# Reading a minibinder's interface with FtsZ, swap by swap

The target is a sequence from Arcobacteraceae FtsZ, a bacterial cell division protein, and may represent a single domain. Its site combines an exposed β-strand with a neighboring helical stretch.

Target sequence: MKSYIEVNDEDYKYILAKGGRIERILLTFSKDDIADVVFKPIMNDLKQAKGVLINFIIPNEHLNIGDLEKFMIKINEIVPIDTVIIFGVYYDDLKVETFKCDMIISGLPEN

Starting minibinder, 81 residues: MKYYFVAYLERAEGELEIERTSGPYATREEAIEEGREEYEELKEDLAEIVAEPGAVLSVTVSGDDDDEFEIEFDPEDEDDD

The predicted pose of the binder on its target:
């Protein structure tokens, strides 16, 4: 898998060091699903996060920076001002309009 | 001594899949309770998708001791015939 922006082991360590409850979210979706469908289930967790690590996986033949930017703008609007966000962008052999997102949310309140 | 739930949603048709792993929880009972809440939240938030025939919504609870416990929730209108 080729990378455009790489996330390394130190990045994972930093996000996981925030502790607390941890959520790992694997999403497969189309760009038509971005705005409402994918954020509803994770909105409350994002509002309480201390760390967010996001690996985007996009099609080799279609670089869609605009859609990634929209996703990241939304995330930044939701998370607290002190939340650490680290992201990577990787290419894979996907259908042109399919996106994958591997997200770790850390530092959440324990229940 | 640590427990986790995995909530999974797959649309009947289309590309949407959501897999959420949450934890750690101190007890199996806590993980089950939190998993049940997530199941109901997904069912409510994405009601149109979950209601589609052939959609999948499930929650599984696992612990560090490798015991696995699945929380099964049937769709309200499921017909097994």
């Amino acid at each position: 898998m080729k990378s455009y922006i790489e996330v390394n082991d130190e990045d994972y360590k930093y996000i996981l060091a925030k502790g607390g409850r941890i959520e790992r979210i694997l999403l497969t979706f189309s760009k038509d699903d971005i705005a409402d469908v994918v954020f509803k289930p994770i909105m409350n967790d994002l509002k309480q996060a201390k760390g967010v690590l996001i690996n985007f996986i996009i099609p080799n033949e279609h670089l869609n920076i605009g859609d990634l930017e929209k996703f990241m703008i939304k995330i930044n609007e939701i998370v607290p001002i002190d939340t650490v966000i680290i992201f990577g962008v990787y290419y894979d052999d996907l259908k042109v309009e399919t996106f994958k997102c591997d997200m770790i949310i850390s530092g959440l309140p324990e229940n | 001594m640590k427990y986790y739930f995995v909530a999974y949603l797959e649309r009947a048709e289309g590309e949407l899949e959501i897999e959420r792993t949450s934890g750690p929880y101190a007890t199996r009972e806590e993980a089950i309770e939190e998993g049940r809440e997530e199941y109901e939240e997904l069912k409510e938030d994405l009601a149109e998708i979950v209601a589609e025939p052939g959609a999948v919504l499930s929650v599984t609870v696992s612990g560090d001791d490798d015991d696995e416990f699945e929380i099964e929730f049937d769709p309200e209108d499921e017909d097994d015939d």

The binder's second strand pairs with the target's through backbone hydrogen bonds to I22, R24, L26 and T28. The binder's first helix rests against target K40 and P41, and the acidic target residues E23 and D45 lie nearby.

Every structure and effect described here is a prediction, with no binding measurements behind it. Swaps always refer to the binder, and each mutant is built on and compared with the running best, initially the starting design.

## T21K and Y25E

T21K with Y25E is expected to reduce affinity. Lysine keeps the backbone hydrogen bond to target R24, but glutamate gives up the tyrosine's packing against target R21 and only grazes N111. Losing that ring is a plausible cause.

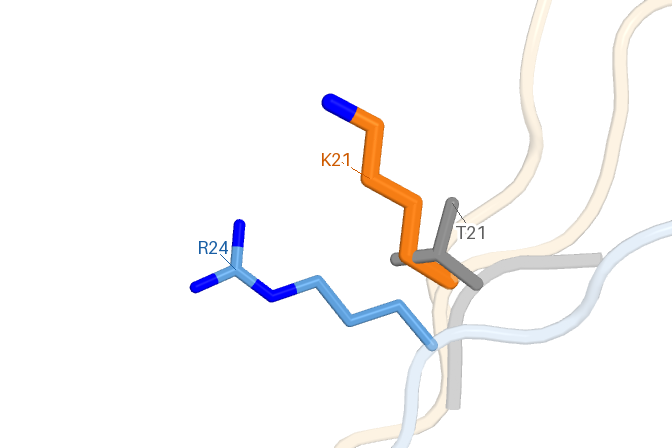
T21K beside target R24, with the old side chain in gray, the new one in orange and the target in blue. Dashes in these pictures mark polar contacts in a single prediction; a bond that most other predictions lack is treated as absent in the text.

## L16R and D45Y

The L16R, D45Y mutant is expected to be a weaker binder. Leucine sat loosely near target F29 and V37, while the binder's aspartate leaned on target K40. No reliable pose emerges, so the new contacts are unknown.

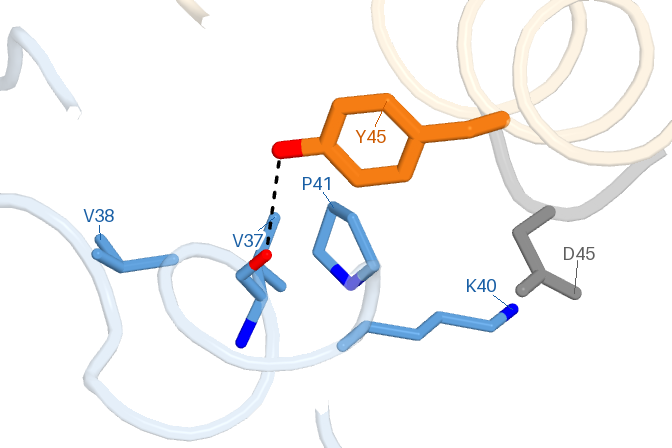
D45Y with target V37, V38, K40 and P41.

## L16W, I18L, R20Y and Y25W

Together, L16W, I18L, R20Y and Y25W are expected to reduce affinity sharply. They replace the isoleucine on target L27 and the arginine paired with target E23 and D45. The larger aromatics may be hard to fit, but the placement is too uncertain to tell.

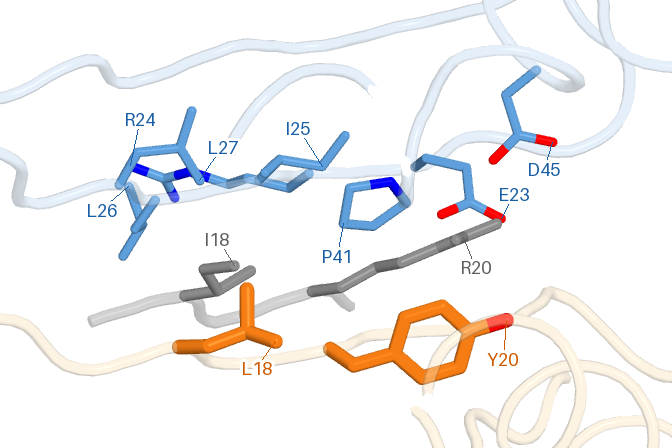
R20Y and I18L, laid onto the earlier pose, near target E23, I25, L27 and D45.

## E15P, R20I, E38R and L42M

Combining E15P, R20I, E38R and L42M is expected to enhance affinity greatly. Isoleucine at 20 packs against the target's nonpolar I25, P41 and I42. The old arginine's salt bridges to target E23 and D45 pass to the new R38 on the helix, despite its closeness to the target's positive R21.

Proline at 15 trades polar contacts with target K95 and T98 for packing on F29 and S30, and methionine keeps the contact with P41. The likely benefit is covering a hydrophobic patch while still satisfying the acids, though no swap is isolated. This mutant becomes the running best.

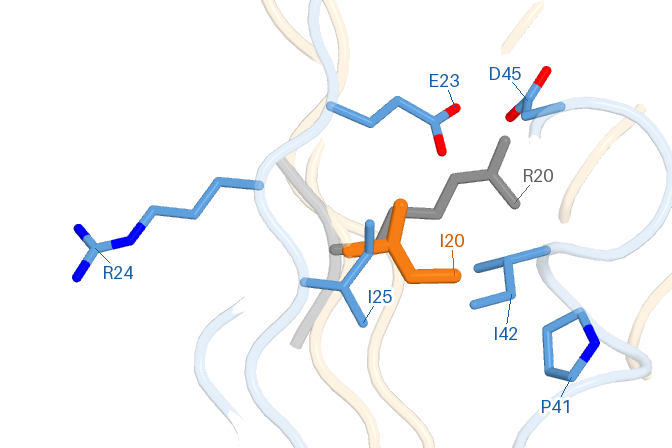
R20I among target E23, I25, P41, I42 and D45.

## I18A, E19F, R38Q and I49L

A much weaker binder is expected from I18A, E19F, R38Q and I49L. Alanine offers target L27 little to pack against, and glutamine cannot form the arginine's salt bridges. Both could matter, but there is no dependable pose to inspect.

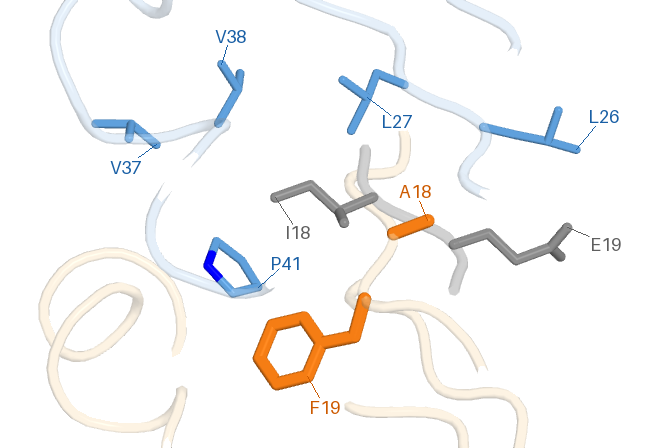
I18A and E19F, laid onto the earlier pose, near target L26, L27 and V37.

## L16Y, E17V, I18D and R38W

L16Y, E17V, I18D and R38W are expected to reduce affinity substantially. The strand pairing slips: positions 16 and 18 now bond to the backbone of target T28 and L26, taking over from 17 and 19. Aspartate may drive the shift by avoiding nonpolar L27, which V17 now covers. Tryptophan contacts target P41 but forfeits the salt bridges.

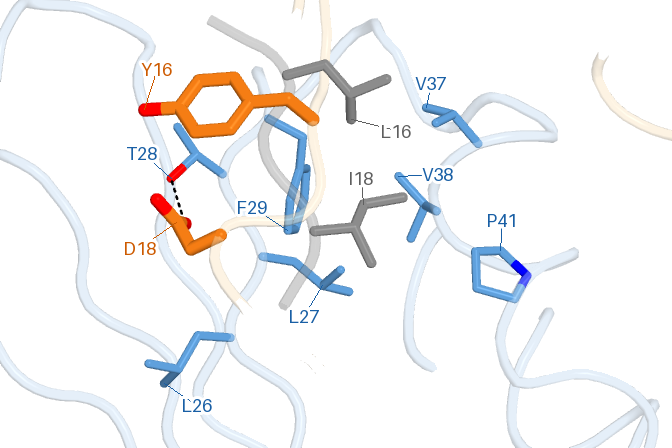
I18D and L16Y along target L26, L27, T28 and F29.

## I20R, T21F, M42N and D74S

With I20R, T21F, M42N and D74S, the design is expected to be a far weaker binder. Arginine regains target E23 and D45 but leaves I42, and asparagine hardly reaches P41. Phenylalanine's new packing on target R24 and L26 apparently cannot compensate. Position 74 stays off the interface.

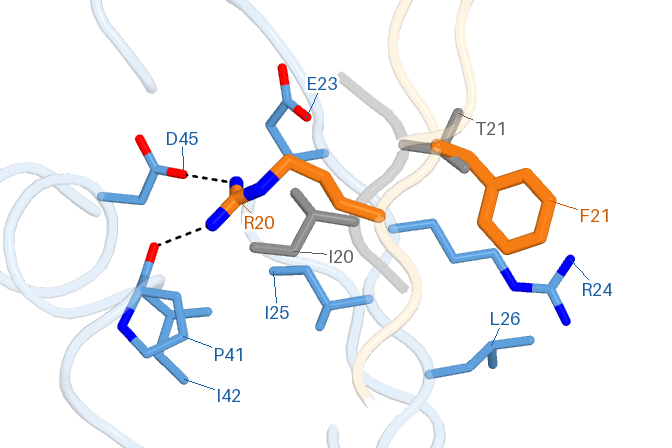
I20R and T21F with target E23, R24, I25, L26 and D45.

## I18S and I49M

Pairing I18S with I49M is expected to reduce affinity. The small, polar serine only brushes target L27, methionine loosens the contact with target V37, and binder L16 also leaves V37. Thinner hydrophobic packing is the likely explanation.

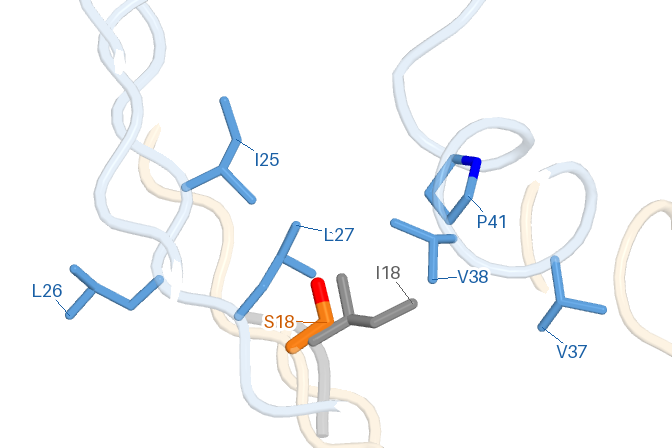
I18S near target I25, L26 and L27.

## E17R, E19D, T21S and E41I

E17R, E19D, T21S and E41I are expected to leave affinity about the same. The backbone bonds to target T28, L26 and R24 all survive, suggesting that these strand positions contribute mainly through their main chain. Isoleucine at 41 only skims target K40. The swaps are not kept.

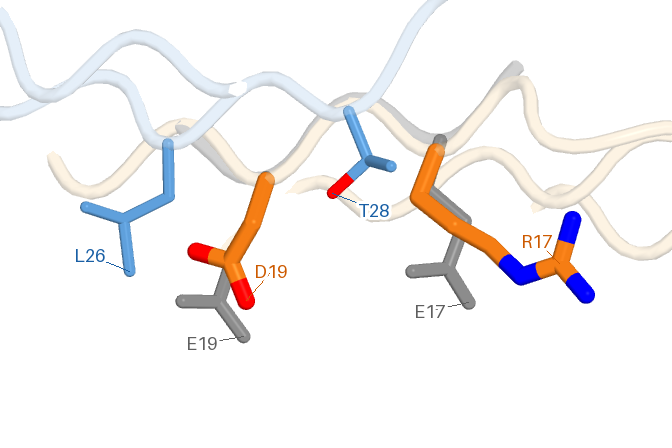
E17R and E19D opposite target L26 and T28.

## I20K, S22E, Y25W and I49L

The mutant carrying I20K, S22E, Y25W and I49L is expected to be a much weaker binder. Lysine pairs with target E23 but abandons I25 and I42. Glutamate gains target R21 at the price of nearing the negative E23 and D45, and binder R38 loses its salt bridges. Tryptophan and leucine keep their predecessors' contacts, so suspicion falls on the new charges.

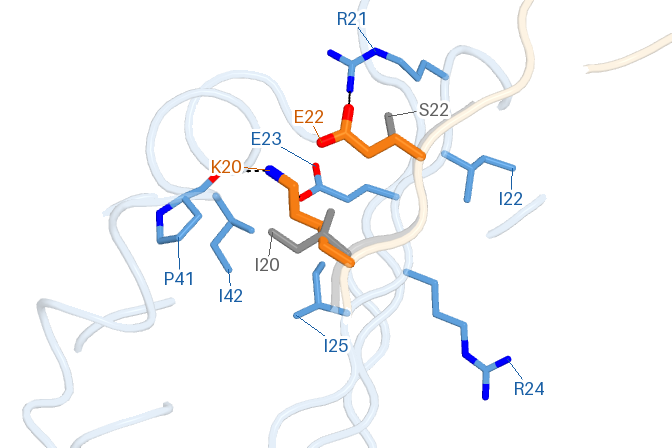
I20K and S22E near target R21, E23, I25 and I42.

## E17D and G23Q

Affinity is expected to drop with E17D and G23Q. Both keep their backbone bonds, and glutamine adds packing on target R21. However, binder S22 loses its hydrogen bonds to target R21 and E23, perhaps because a side chain at 23 disturbs this end of the strand.

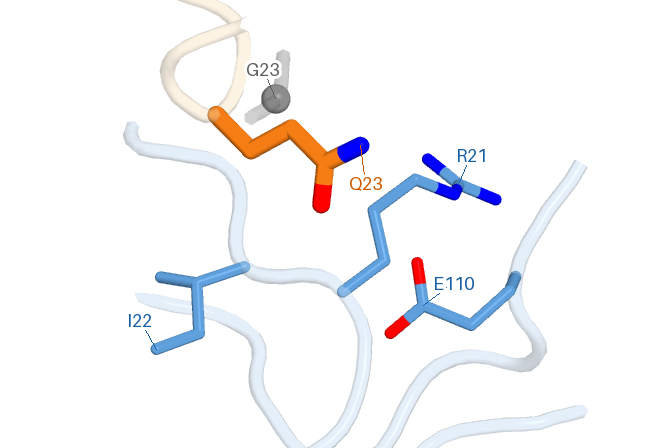
G23Q beside target R21, I22 and E110.

## E17N and S22N

Little change in affinity is expected from E17N and S22N. Position 17 still pairs with target T28. Asparagine at 22, neutral and polar like serine, hydrogen-bonds to target R21 and E23 and also reaches D45. The running best stands.

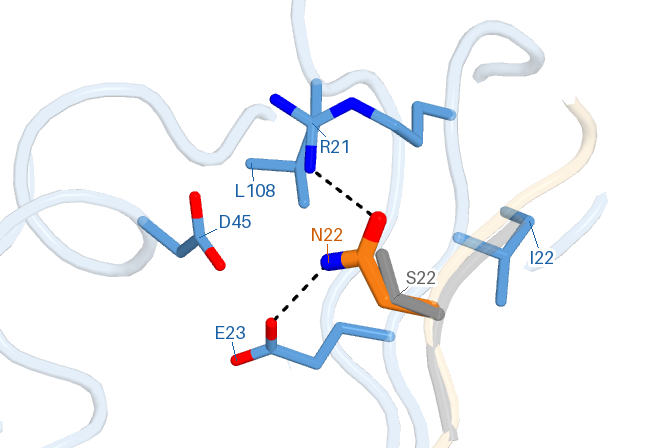
S22N among target R21, E23 and D45.

## E19V and I49A

E19V plus I49A is expected to give a far weaker binder. The pose changes, with position 19 losing its backbone bond to target L26 and position 49 leaving target V37. Valine normally suits strands, so trimming the helix's isoleucine may be the larger problem.

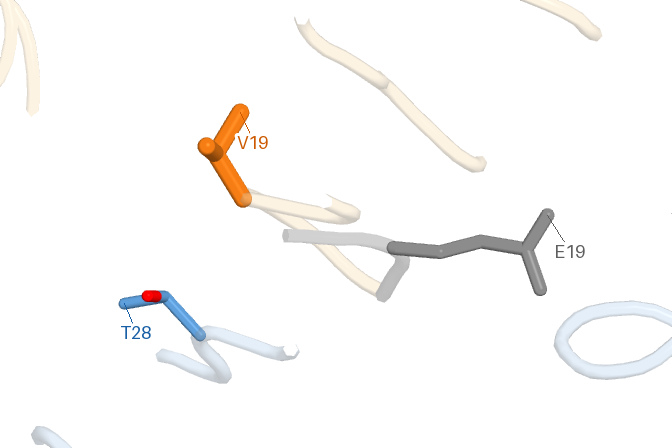
E19V near target T28, with the old binder laid onto the new pose.

## L16P, Y25H, R38K and I49V

This set, L16P, Y25H, R38K and I49V, is expected to reduce affinity. Proline and valine withdraw from target V37, and histidine hardly meets target R21. Lysine holds target D45 but not E23. The losses probably add up.

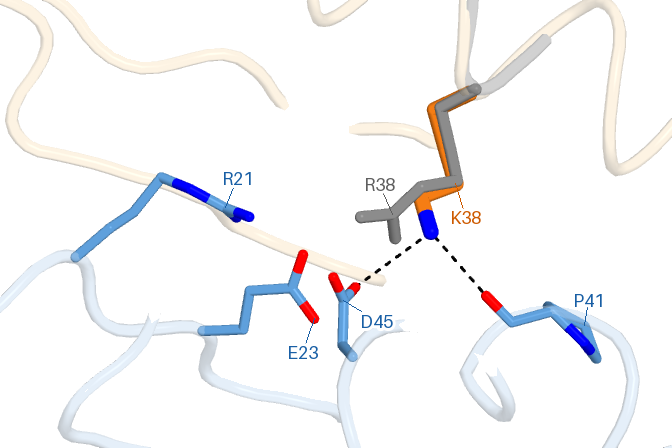
R38K with target R21, E23, P41 and D45.

## L16K, T21G, G23K and E34S

A steep reduction in affinity is expected for L16K, T21G, G23K and E34S. The binder docks differently: K16 pairs with target R24 and L26, while positions 21 and 23 lose their backbone bonds. Glycine's flexibility and a charge replacing the leucine on target V37 could each unsettle the original alignment.

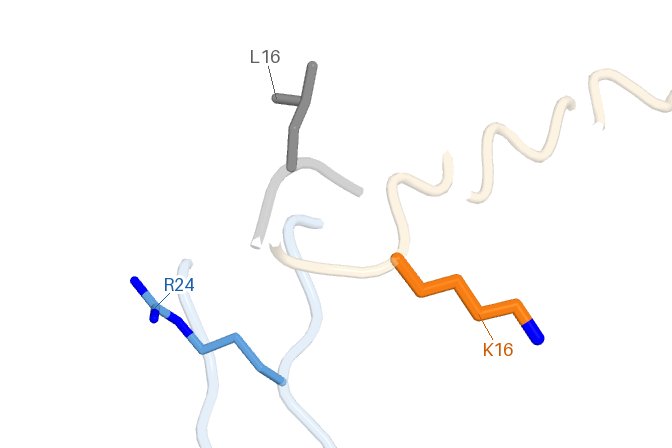
L16K by target R24, with the old binder laid onto the new pose.

## I18R and I20L

The I18R, I20L mutant is expected to be a considerably weaker binder. Arginine still contacts target L27, but brings a charge to a nonpolar surface. Leucine keeps target I25 yet misses P41 and I42, hinting that shape matters as well as hydrophobicity.

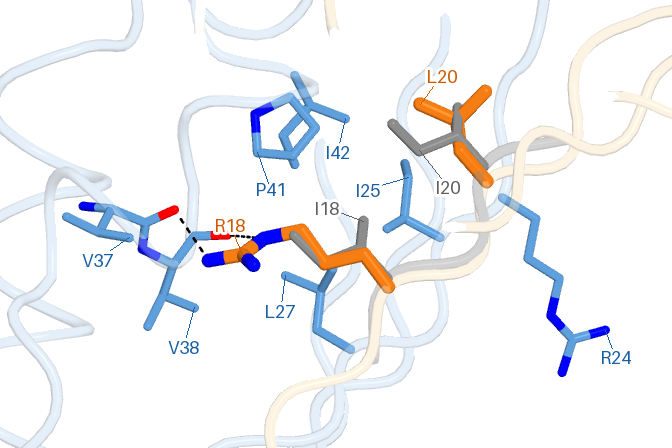
I20L and I18R near target I25, L27, P41 and I42.

## R11H and I20E

R11H and I20E are expected to reduce affinity severely. The arginine only grazed target D33, whereas glutamate replaces a well-packed isoleucine close to target E23 and D45. Repulsion and lost packing are plausible, though no trustworthy pose is available to confirm them.

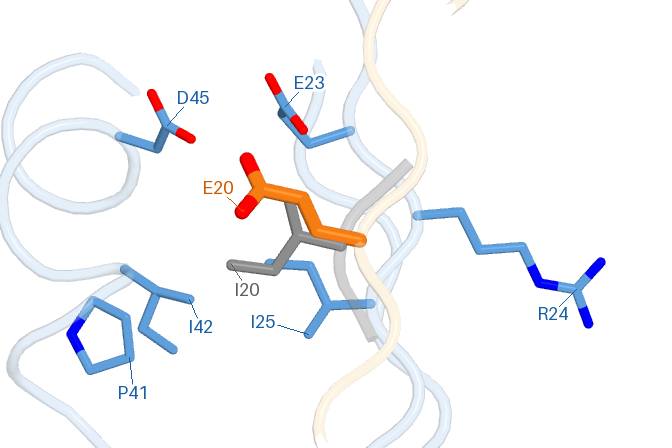
I20E amid target E23, I25, I42 and D45.

## E41L and G63D

With E41L and G63D, the mutant is expected to be a stronger binder. Leucine only skims target K40 and P41, and position 63 makes no steady contact. Binder E30 gains a hydrogen bond to target N111, while I20 loses P41. These contacts do not clearly explain the result. Both swaps join the running best.

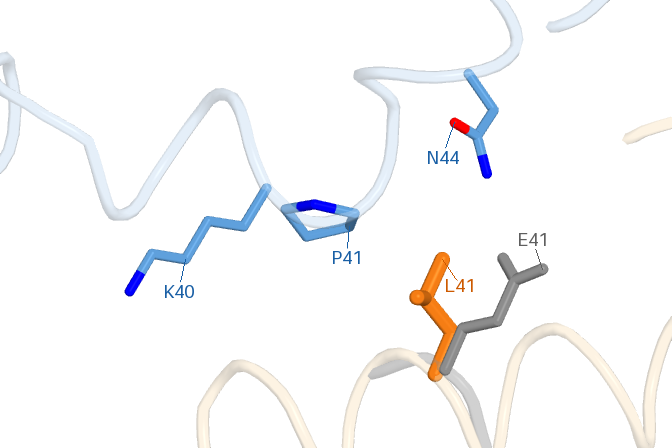
E41L near target K40, P41 and N44.

## E17P, I18V, E19M and L41G

E17P, I18V, E19M and L41G are expected to produce a much weaker binder, and no convincing pose is found. Proline lacks the backbone NH used in strand pairing, here opposite target T28. Valine shortens the side chain on target L27, and glycine tends to destabilize helices. Any of these could contribute.

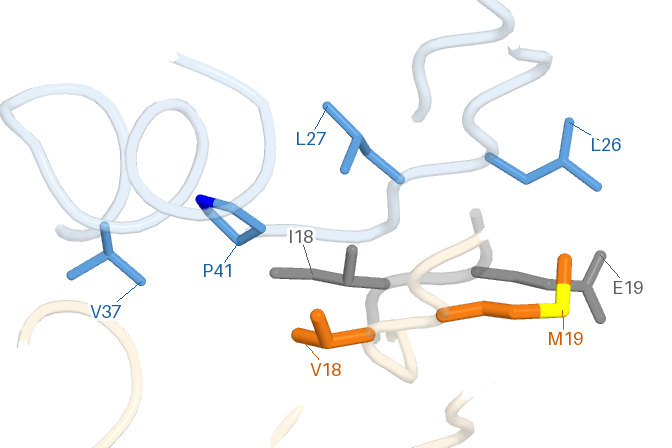
E19M and I18V, laid onto the earlier pose, by target L26 and L27.

## The final design

The overall best carries E15P, R20I, E38R, E41L, L42M and G63D. Its interface is confidently modelled, and it is expected to be a far stronger binder than the start.

Final sequence: MKYYFVAYLERAEGPLEIEITSGPYATREEAIEEGRERYELMKEDLAEIVAEPGAVLSVTVSDDDDDEFEIEFDPEDEDDD

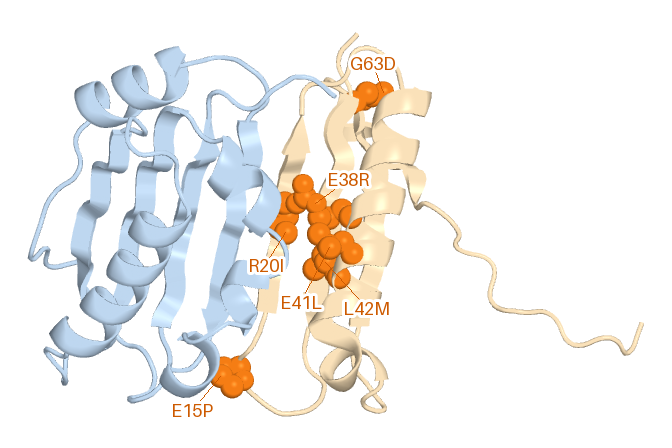
The final complex, with the target in pale blue, the binder in pale orange and side chains that differ from the start as orange spheres.

## What this target wants

Because the swaps came in groups, preferences at individual positions are inferences. The predictions favor a binder strand whose positions 17, 19, 21 and 23 pair with target T28, L26, R24 and I22. The first three accept some side-chain variety, while glycine is favored at 23.

Beside that backbone ladder, they favor hydrophobic packing: binder I18 on target L27, I20 on I25 and I42, L16 on V37, and M42 and L46 on P41. Binder P15 covers target F29, and Y25 rests on R21. Isoleucine is also worth keeping at 49, since every mutant replacing it is expected to bind more weakly.

For the target's acidic E23 and D45, the predictions favor arginine reaching in from binder position 38, with a neutral hydrogen-bonding serine or asparagine at 22. They argue against charged residues at 16, 18, 20 and 22, smaller side chains at 18 and 49, and proline or added glycine within the pairing strand.